# A nanobody against the intracellular domain of MgtE

An aspartate in a loop, beside a stretch of helices, stood out in the target site because several of the starting nanobody's arginines converged on it. The target was a protein from Pseudomonadota containing the intracellular domain of the magnesium transporter MgtE. All structures and binding effects here were computed rather than measured, and may be mistaken.

Target: MTEVEVKKTQESLQDRLAQVVELLQRQRVVEDLTHRQEGHHHDRVENLVHRQNLVELQRKLDDLHSADVAYILEALPLEERLTVWQLVKAERDGDILLEVSDSVRETLIADMDDHELLAAAKEMDADELADLAPSCRETSSMS

Starting nanobody: DVQLQASGGGSVQAGGSLRLSCVASQNIGISNRRGWYRQVPGSQRERVALIFFGLTKYAGSVEGRFTISRDNAKNSIYLQMNNLKPEDSAVYYCRAIKSEIYWGQGTQVTVSS

A model of the two together, with the target as the first chain:
Amino acid sequence: MTEVEVKKTQESLQDRLAQVVELLQRQRVVEDLTHRQEGHHHDRVENLVHRQNLVELQRKLDDLHSADVAYILEALPLEERLTVWQLVKAERDGDILLEVSDSVRETLIADMDDHELLAAAKEMDADELADLAPSCRETSSMS
Amino acid sequence: DVQLQASGGGSVQAGGSLRLSCVASQNIGISNRRGWYRQVPGSQRERVALIFFGLTKYAGSVEGRFTISRDNAKNSIYLQMNNLKPEDSAVYYCRAIKSEIYWGQGTQVTVSS
């Protein structure tokens, strides 16, 4: 395989991250503009734009492997990270939690309720749960 | 540094309604995740409602009865609680996320049989 194919693969993941960031920034810009203008009609147009952008974002996340979603979560600041996390389908939570660093995992778990945590843990075997025990322990102690 | 002020708690009879308010000390941004949580003594804090980008999510136990909303001009979110039940009694907290996680002071909701 040539170095060109390797570059195309790396650029594709970076391109997907940039697209996720752009969609998140579009949402913020639209809401900032409507917040400043005391809009009378902004509700209907704003809702349609938000819906289209969120559907596109969810579709892009659905097409990524769990390791690629983890890469995106690692790259995002806290607010955007948790927004993307909420848009990921719940059945993928366990796989993604195993792929992220300990520090990112803690931020994701802290945003999950107990029902969501139990559902994710049911998809893990004993070795996988043992690997996550430090993060889960911190969440339990915060109750 | 952001401060959140929660208010609107109180005592009501079962079947009654309350509206909680949470005001931020500064503009948090309209894309920021905001929500309501509640805690009964001896239990873990649970997420009740979440709002971001015009999406809302609710705990199953409150869906259909509670409505989260926001007024970005007032830096505020609200929780309209209808058809209240005794099991809804708890301290309710608002939360906002930006660079850090910010919590409001709790407001007590008590629902009598």
């Amino acid at each position: 395989m040539t170095e060109v194919e390797v570059k195309k693969t790396q650029e594709s993941l970076q391109d997907r991250l940039a697209q996720v960031v752009e969609l998140l920034q579009r949402q913020r810009v639209v809401e900032d503009l409507t917040h400043r203008q005391e809009g009378h009609h902004h509700d209907r147009v704003e809702n349609l734009v938000h819906r289209q952008n969120l559907v596109e974002l969810q579709r892009k996340l659905d097409d990524l492997h769990s390791a690629d979603v983890a890469y995106i979560l690692e790259a995002l600041p806290l607010e955007e990270r948790l927004t993307v996390w909420q848009l990921v389908k719940a059945e993928r939570d366990g796989d993604i939690l195993l792929e992220v660093s300990d520090s990112v995992r803690e931020t994701l778990i802290a945003d999950m309720d107990d029902h969501e945590l139990l559902a994710a843990a049911k998809e893990m075997d004993a070795d996988e749960l043992a690997d996550l025990a430090p993060s889960c322990r911190e969440t339990s102690s915060m109750s | 540094d952001v401060q959140l002020q929660a208010s609107g708690g109180g005592s009501v009879q079962a079947g009654g309604s309350l509206r909680l308010s949470c005001v931020a000390s500064q503009n948090i941004g309209i894309s920021n995740r905001r929500g309501w949580y509640r805690q009964v003594p001896g239990s873990q804090r649970e997420r009740v409602a979440l709002i971001f980008f015009g999406l809302t999510k609710y705990a199953g136990s409150v869906e259909g009865r509670f409505t989260i909303s926001r007024d970005n001009a007032k830096n505020s979110i609200y929780l309209q609680m209808n058809n209240l039940k005794p099991e809804d009694s708890a301290v309710y907290y608002c939360r906002a996320i930006k660079s850090e996680i910010y919590w409001g002071q709790g407001t007590q909701v008590t629902v009598s049989s």

Numbering runs sequentially along each chain, without an antibody scheme. Each step mutated the baseline, the best nanobody so far, and was compared with it.

## 1. Phe53Thr

Phe53Thr in CDR2 left predicted binding about the same. The ring had rested on target Leu24, Gln27 and Thr83. Threonine instead hydrogen-bonded to target Gln27 and Glu31, bonded through its backbone to His50 and touched Leu54. Polar bonds apparently offset the lost packing, and the baseline kept phenylalanine.

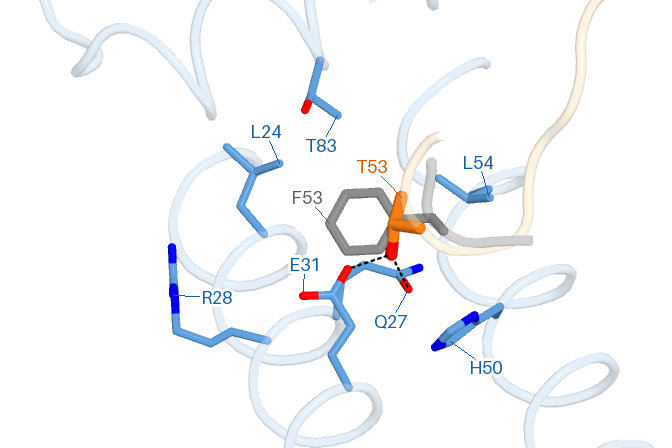
Phe53Thr near target Leu24, Gln27, Glu31 and Thr83, with the old side chain gray, the new one orange and target residues blue. Here and below, any dashes link polar atoms that lie close in one sampled model; only those that persist from model to model count as bonds in the text.

## 2. Gly54Ala

With Gly54Ala, also in CDR2, the modelled interface improved. Glycine had made no steady contact, whereas alanine nestled against target Asn47, His50 and Arg51, its methyl probably filling a small gap. Binder Asn72 gained a hydrogen bond to target Glu31, while binder Phe52 left target Thr83. Ala54 was carried forward.

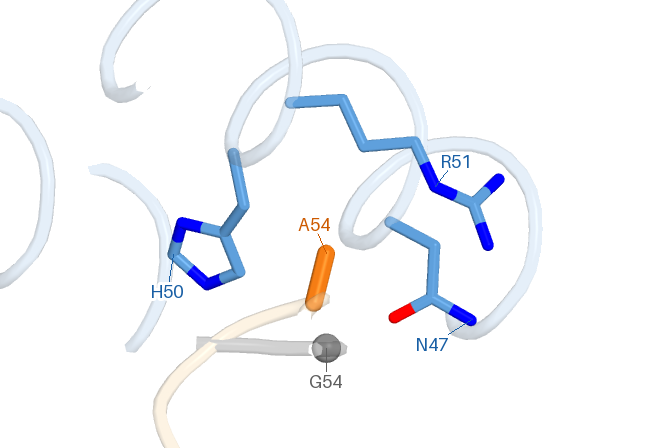
Gly54Ala with target Asn47, His50 and Arg51.

## 3. Asn32Ile

Asn32Ile in CDR1 was predicted to weaken binding and was set aside. Asparagine had made a backbone hydrogen bond to target Glu79. Isoleucine could in principle do likewise, but the variant had no reliable pose, so contacts could not explain the loss.

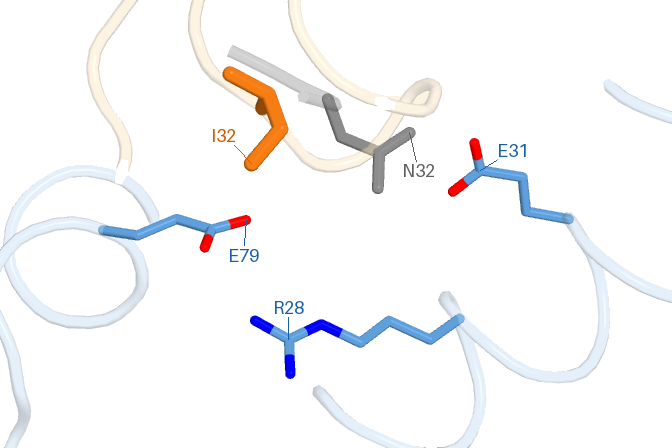
Asn32Ile with target Arg28, Glu31 and Glu79.

## 4. Ser31Ile and Arg33Asn

The CDR1 pair Ser31Ile and Arg33Asn was predicted to strengthen binding and entered the baseline. Position 31 only grazed target Glu79 before and after. Arg33 had formed a salt bridge with target Asp111 and both packed against and hydrogen-bonded to Leu82; asparagine merely brushed target Glu79, Leu82 and Thr83. Framework Arg47 also lost a salt bridge to target Asp113. These losses did not explain the gain, and neither mutation could be credited alone.

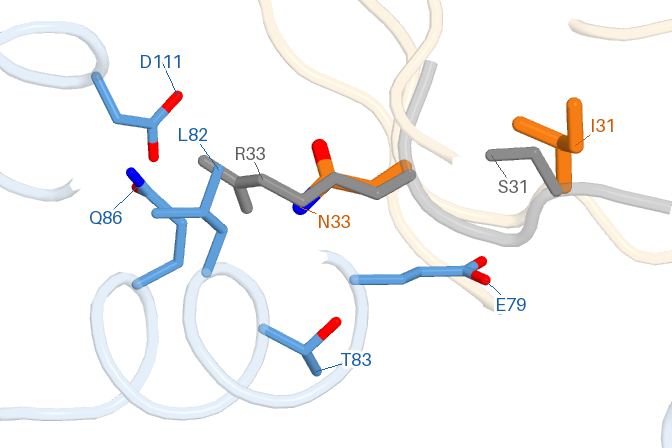
Ser31Ile and Arg33Asn with target Glu79, Leu82, Thr83 and Asp111.

## 5. Phe53His, Ala54Tyr and Lys57Ser

Phe53His, Ala54Tyr and Lys57Ser, all in CDR2, were predicted to impair binding severely and were dropped. No dependable pose emerged. Phe53 had lain against target Gln27, His50, Leu54 and Thr83, Ala54 had fitted beside target Asn47, and Lys57 had hydrogen-bonded to target Gln86. Tyrosine may have been too bulky, or serine too short.

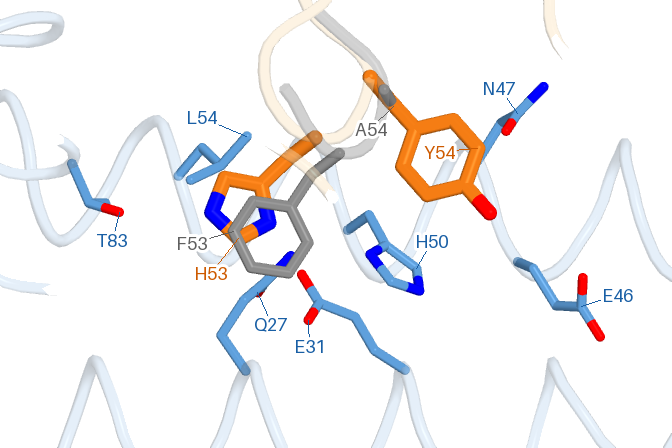
Phe53His and Ala54Tyr with target Gln27, Asn47, His50 and Leu54.

## 6. Asn33Pro and Glu100Asp

The modelled interface deteriorated with Asn33Pro in CDR1 and Glu100Asp in CDR3, so neither was kept. The nanobody adopted a different pose: position 33 moved from around target Glu79 onto Leu117, and position 100 went from skimming target Leu78 to skimming Leu118. Proline restricts the backbone and may have reshaped CDR1.

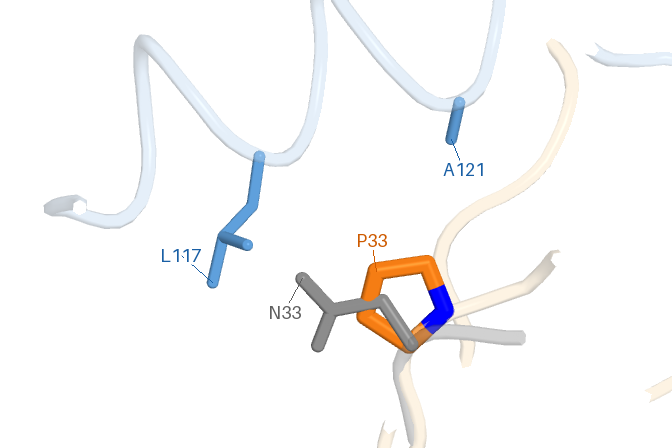
Asn33Pro with target Leu117 and Ala121, the old binder laid onto the new pose.

## 7. Gly29Ser, Ala54Val and Leu55Asn

Gly29Ser in CDR1, with Ala54Val and Leu55Asn in CDR2, made little predicted difference, and the baseline stood. Serine added a glancing contact with target Glu31, and valine occupied alanine's niche. Asparagine loosened leucine's packing on target Leu54. Gains elsewhere, including the restored bridge from binder Arg47 to target Asp113, may have compensated.

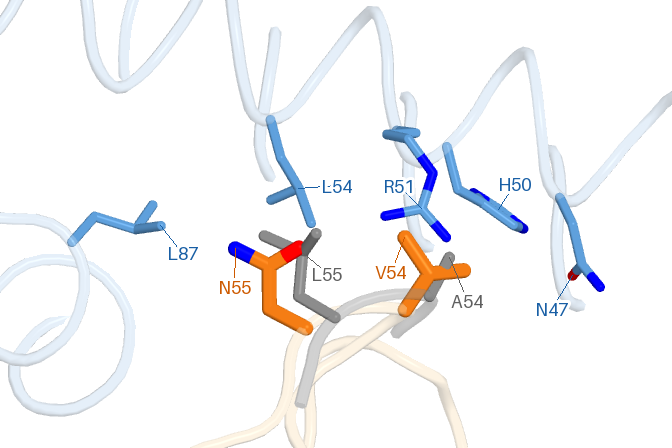
Ala54Val and Leu55Asn with target Asn47, His50, Arg51 and Leu54.

## 8. Asn33Leu, Arg95Lys and Ile97Glu

A variant combining Asn33Leu with the CDR3 mutations Arg95Lys and Ile97Glu was predicted to bind far more weakly and was discarded. Its pose was uncertain. Asn33 had made only light contact, but Arg95 had paired with target Asp111, and Ile97 had covered target Leu78, Glu79 and Leu82. Glutamate plausibly suited neither the leucines nor the neighbouring acid, and lysine lacks arginine's broad hydrogen-bonding head.

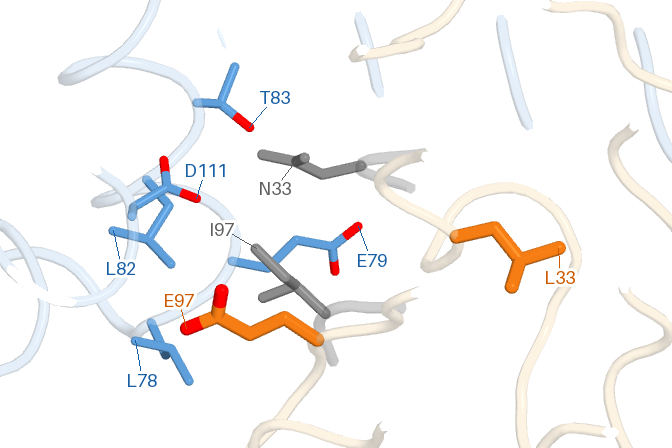
Asn33Leu and Ile97Glu with target Leu78, Glu79 and Leu82, the variant laid onto the earlier pose.

## 9. Lys98Arg

Predicted binding was essentially unchanged by Lys98Arg in CDR3, which was not adopted. Lysine had just reached target Leu78 and Glu79; arginine came near the like charge of target Arg28. Any repulsion may have been balanced by new contacts, including binder Ile30 with target Asp32 and binder Arg47 with target Asp113.

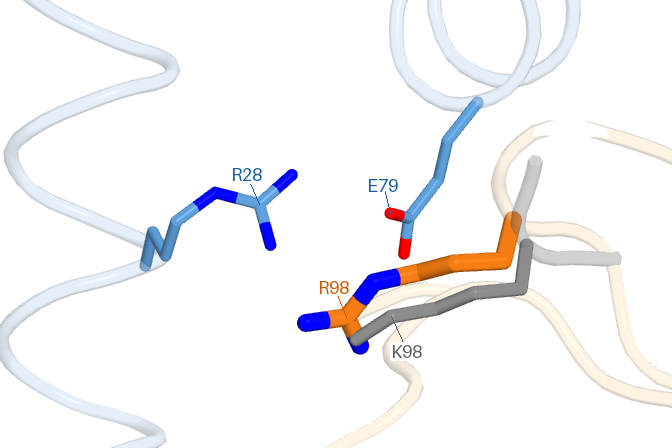
Lys98Arg with target Arg28 and Glu79.

## 10. Leu50Asn and Phe53Thr

Together, Leu50Asn and Phe53Thr in CDR2 were predicted to impair binding, leaving the baseline in place. Threonine again hydrogen-bonded to target Gln27 and Glu31, while Asn50 largely lost leucine's packing against target Gln86. Since threonine had been neutral in step 1, position 50 was the likelier cause, although the background differed.

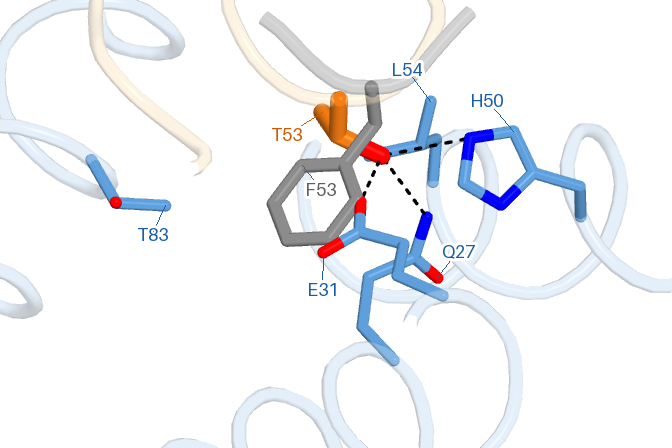
Phe53Thr with target Gln27, Glu31, His50 and Leu54.

## 11. Leu50Ile, Leu55Lys and Ile101Tyr

Leu50Ile and Leu55Lys in CDR2, plus Ile101Tyr in CDR3, made the modelled interface deteriorate sharply and were rejected. No credible pose remained. The original side chains had met target Gln86, Leu54 and, lightly, Leu78 and Leu82, respectively. Altered branching, added charge or extra bulk could each have disturbed this packing.

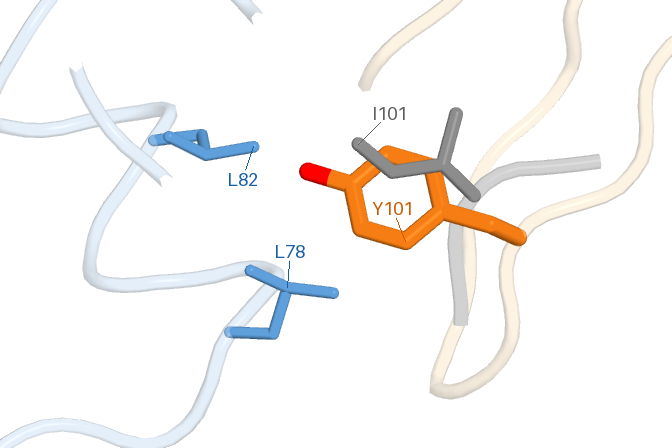
Ile101Tyr with target Leu78 and Leu82, the variant laid onto the earlier pose.

## 12. Ile30Leu, Leu55Ile and Lys57Ser

Ile30Leu in CDR1, with Leu55Ile and Lys57Ser in CDR2, was predicted to weaken binding greatly and went no further. Leu30 still met target Glu31 and added His35, and Ile55 still met target Leu54. Ser57, however, lost lysine's hydrogen bonds to the backbone and side chain of target Gln86. That was the most visible loss, though it was not tested alone.

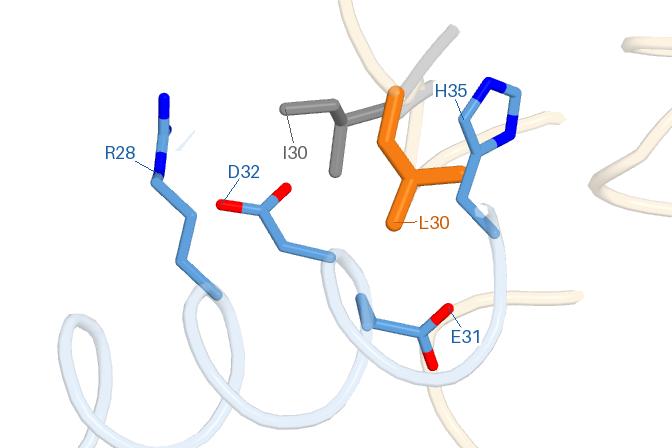
Ile30Leu with target Arg28, Glu31, Asp32 and His35.

## 13. Leu50His

The Leu50His variant was predicted to bind more weakly, so leucine stayed in CDR2. Histidine retained the packing on target Gln86 and added a hydrogen bond, but binder Lys57 lost one to that same glutamine. The new bond seemed to displace a more useful one.

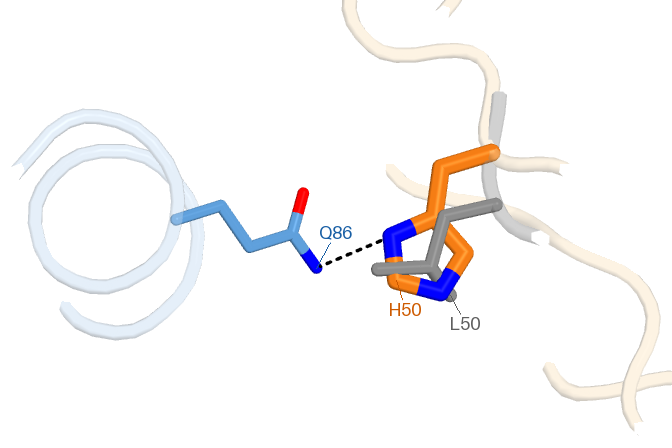
Leu50His with target Gln86.

## 14. Arg95Asn

Arg95Asn in CDR3 was predicted to impair binding drastically and was not retained. Arginine had formed a salt bridge with target Asp111, which short, neutral asparagine could not reproduce. No trustworthy pose was found, suggesting that this bridge anchored the nanobody.

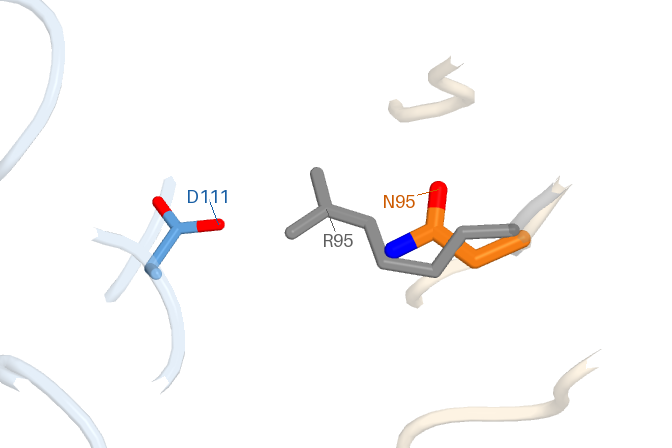
Arg95Asn with target Asp111, the variant laid onto the earlier pose.

## 15. Asn33Asp and Ala54Arg

With Asn33Asp and Ala54Arg, the modelled interface deteriorated heavily, and the baseline held. The pose again became uncertain. Aspartate would have put negative charge near target Glu79, while arginine would have crowded alanine's place beside target His50 and the positive Arg51. Either could have been responsible.

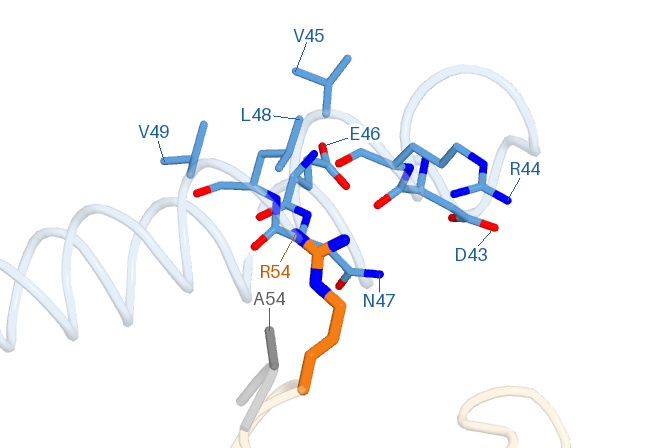
Ala54Arg with target Glu46, Asn47 and Leu48, the variant laid onto the earlier pose.

## 16. Asn32Ile, Thr56Ala and Lys98Arg

The variant carrying Asn32Ile, Thr56Ala and Lys98Arg, spanning all the CDRs, was predicted to bind much more tightly and became the baseline. Ile32 kept the backbone bond to target Glu79 and added packing against target Arg28, Glu79 and Thr83. Arg98, though still near target Arg28, now formed a salt bridge with Glu79. Position 56 had no steady contact either way. Binder Ile30 gained target Asp32, and binder Arg47 regained target Asp113.

Alone, Asn32Ile had been unfavorable on an earlier baseline and Lys98Arg had been neutral. Their effects seemed to depend on context, and no single mutation could take the credit.

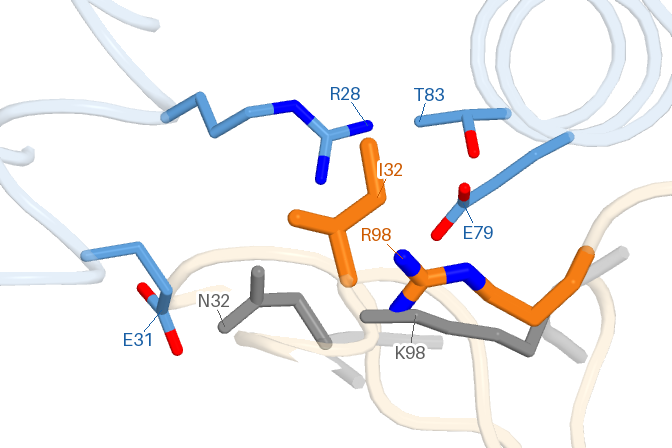
Asn32Ile and Lys98Arg with target Arg28, Glu31, Glu79 and Thr83.

## What the target wants from a binder

The best design came from step 16 and carried Ser31Ile, Asn32Ile, Arg33Asn, Gly54Ala, Thr56Ala and Lys98Arg. It had a confidently modelled interface and was predicted to bind far more tightly than the start.

Final nanobody: DVQLQASGGGSVQAGGSLRLSCVASQNIGIIINRGWYRQVPGSQRERVALIFFALAKYAGSVEGRFTISRDNAKNSIYLQMNNLKPEDSAVYYCRAIRSEIYWGQGTQVTVSS

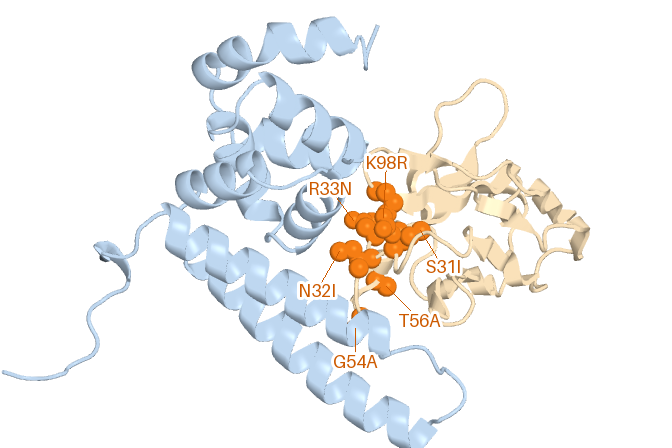
The final complex, with the target pale blue, the binder pale orange and side chains that differ from the start as orange spheres.

The predictions favored arginines facing the target's acids, most clearly binder Arg95 at target Asp111. The final model also paired binder Arg47 with target Asp113 and Glu116, binder Arg70 with target Glu31, and binder Arg98 with target Glu79.

Along the helices, they favored nonpolar packing: binder Ile97 on target Leu78 and Leu82, binder Leu50 and Phe52 on target Gln86, and, in the final context, binder Ile32 by target Thr83. Binder Lys57 supplied a long hydrogen-bond donor to target Gln86. Binder position 54 suited a small side chain such as alanine, while position 53 accepted phenylalanine or threonine.

The predictions argued against removing Arg95 or making binder position 50 polar. Less certainly, because these mutations came in groups, they disfavored shortening Lys57, placing a large residue at 54, adding acids at 33 or 97, and putting proline at 33.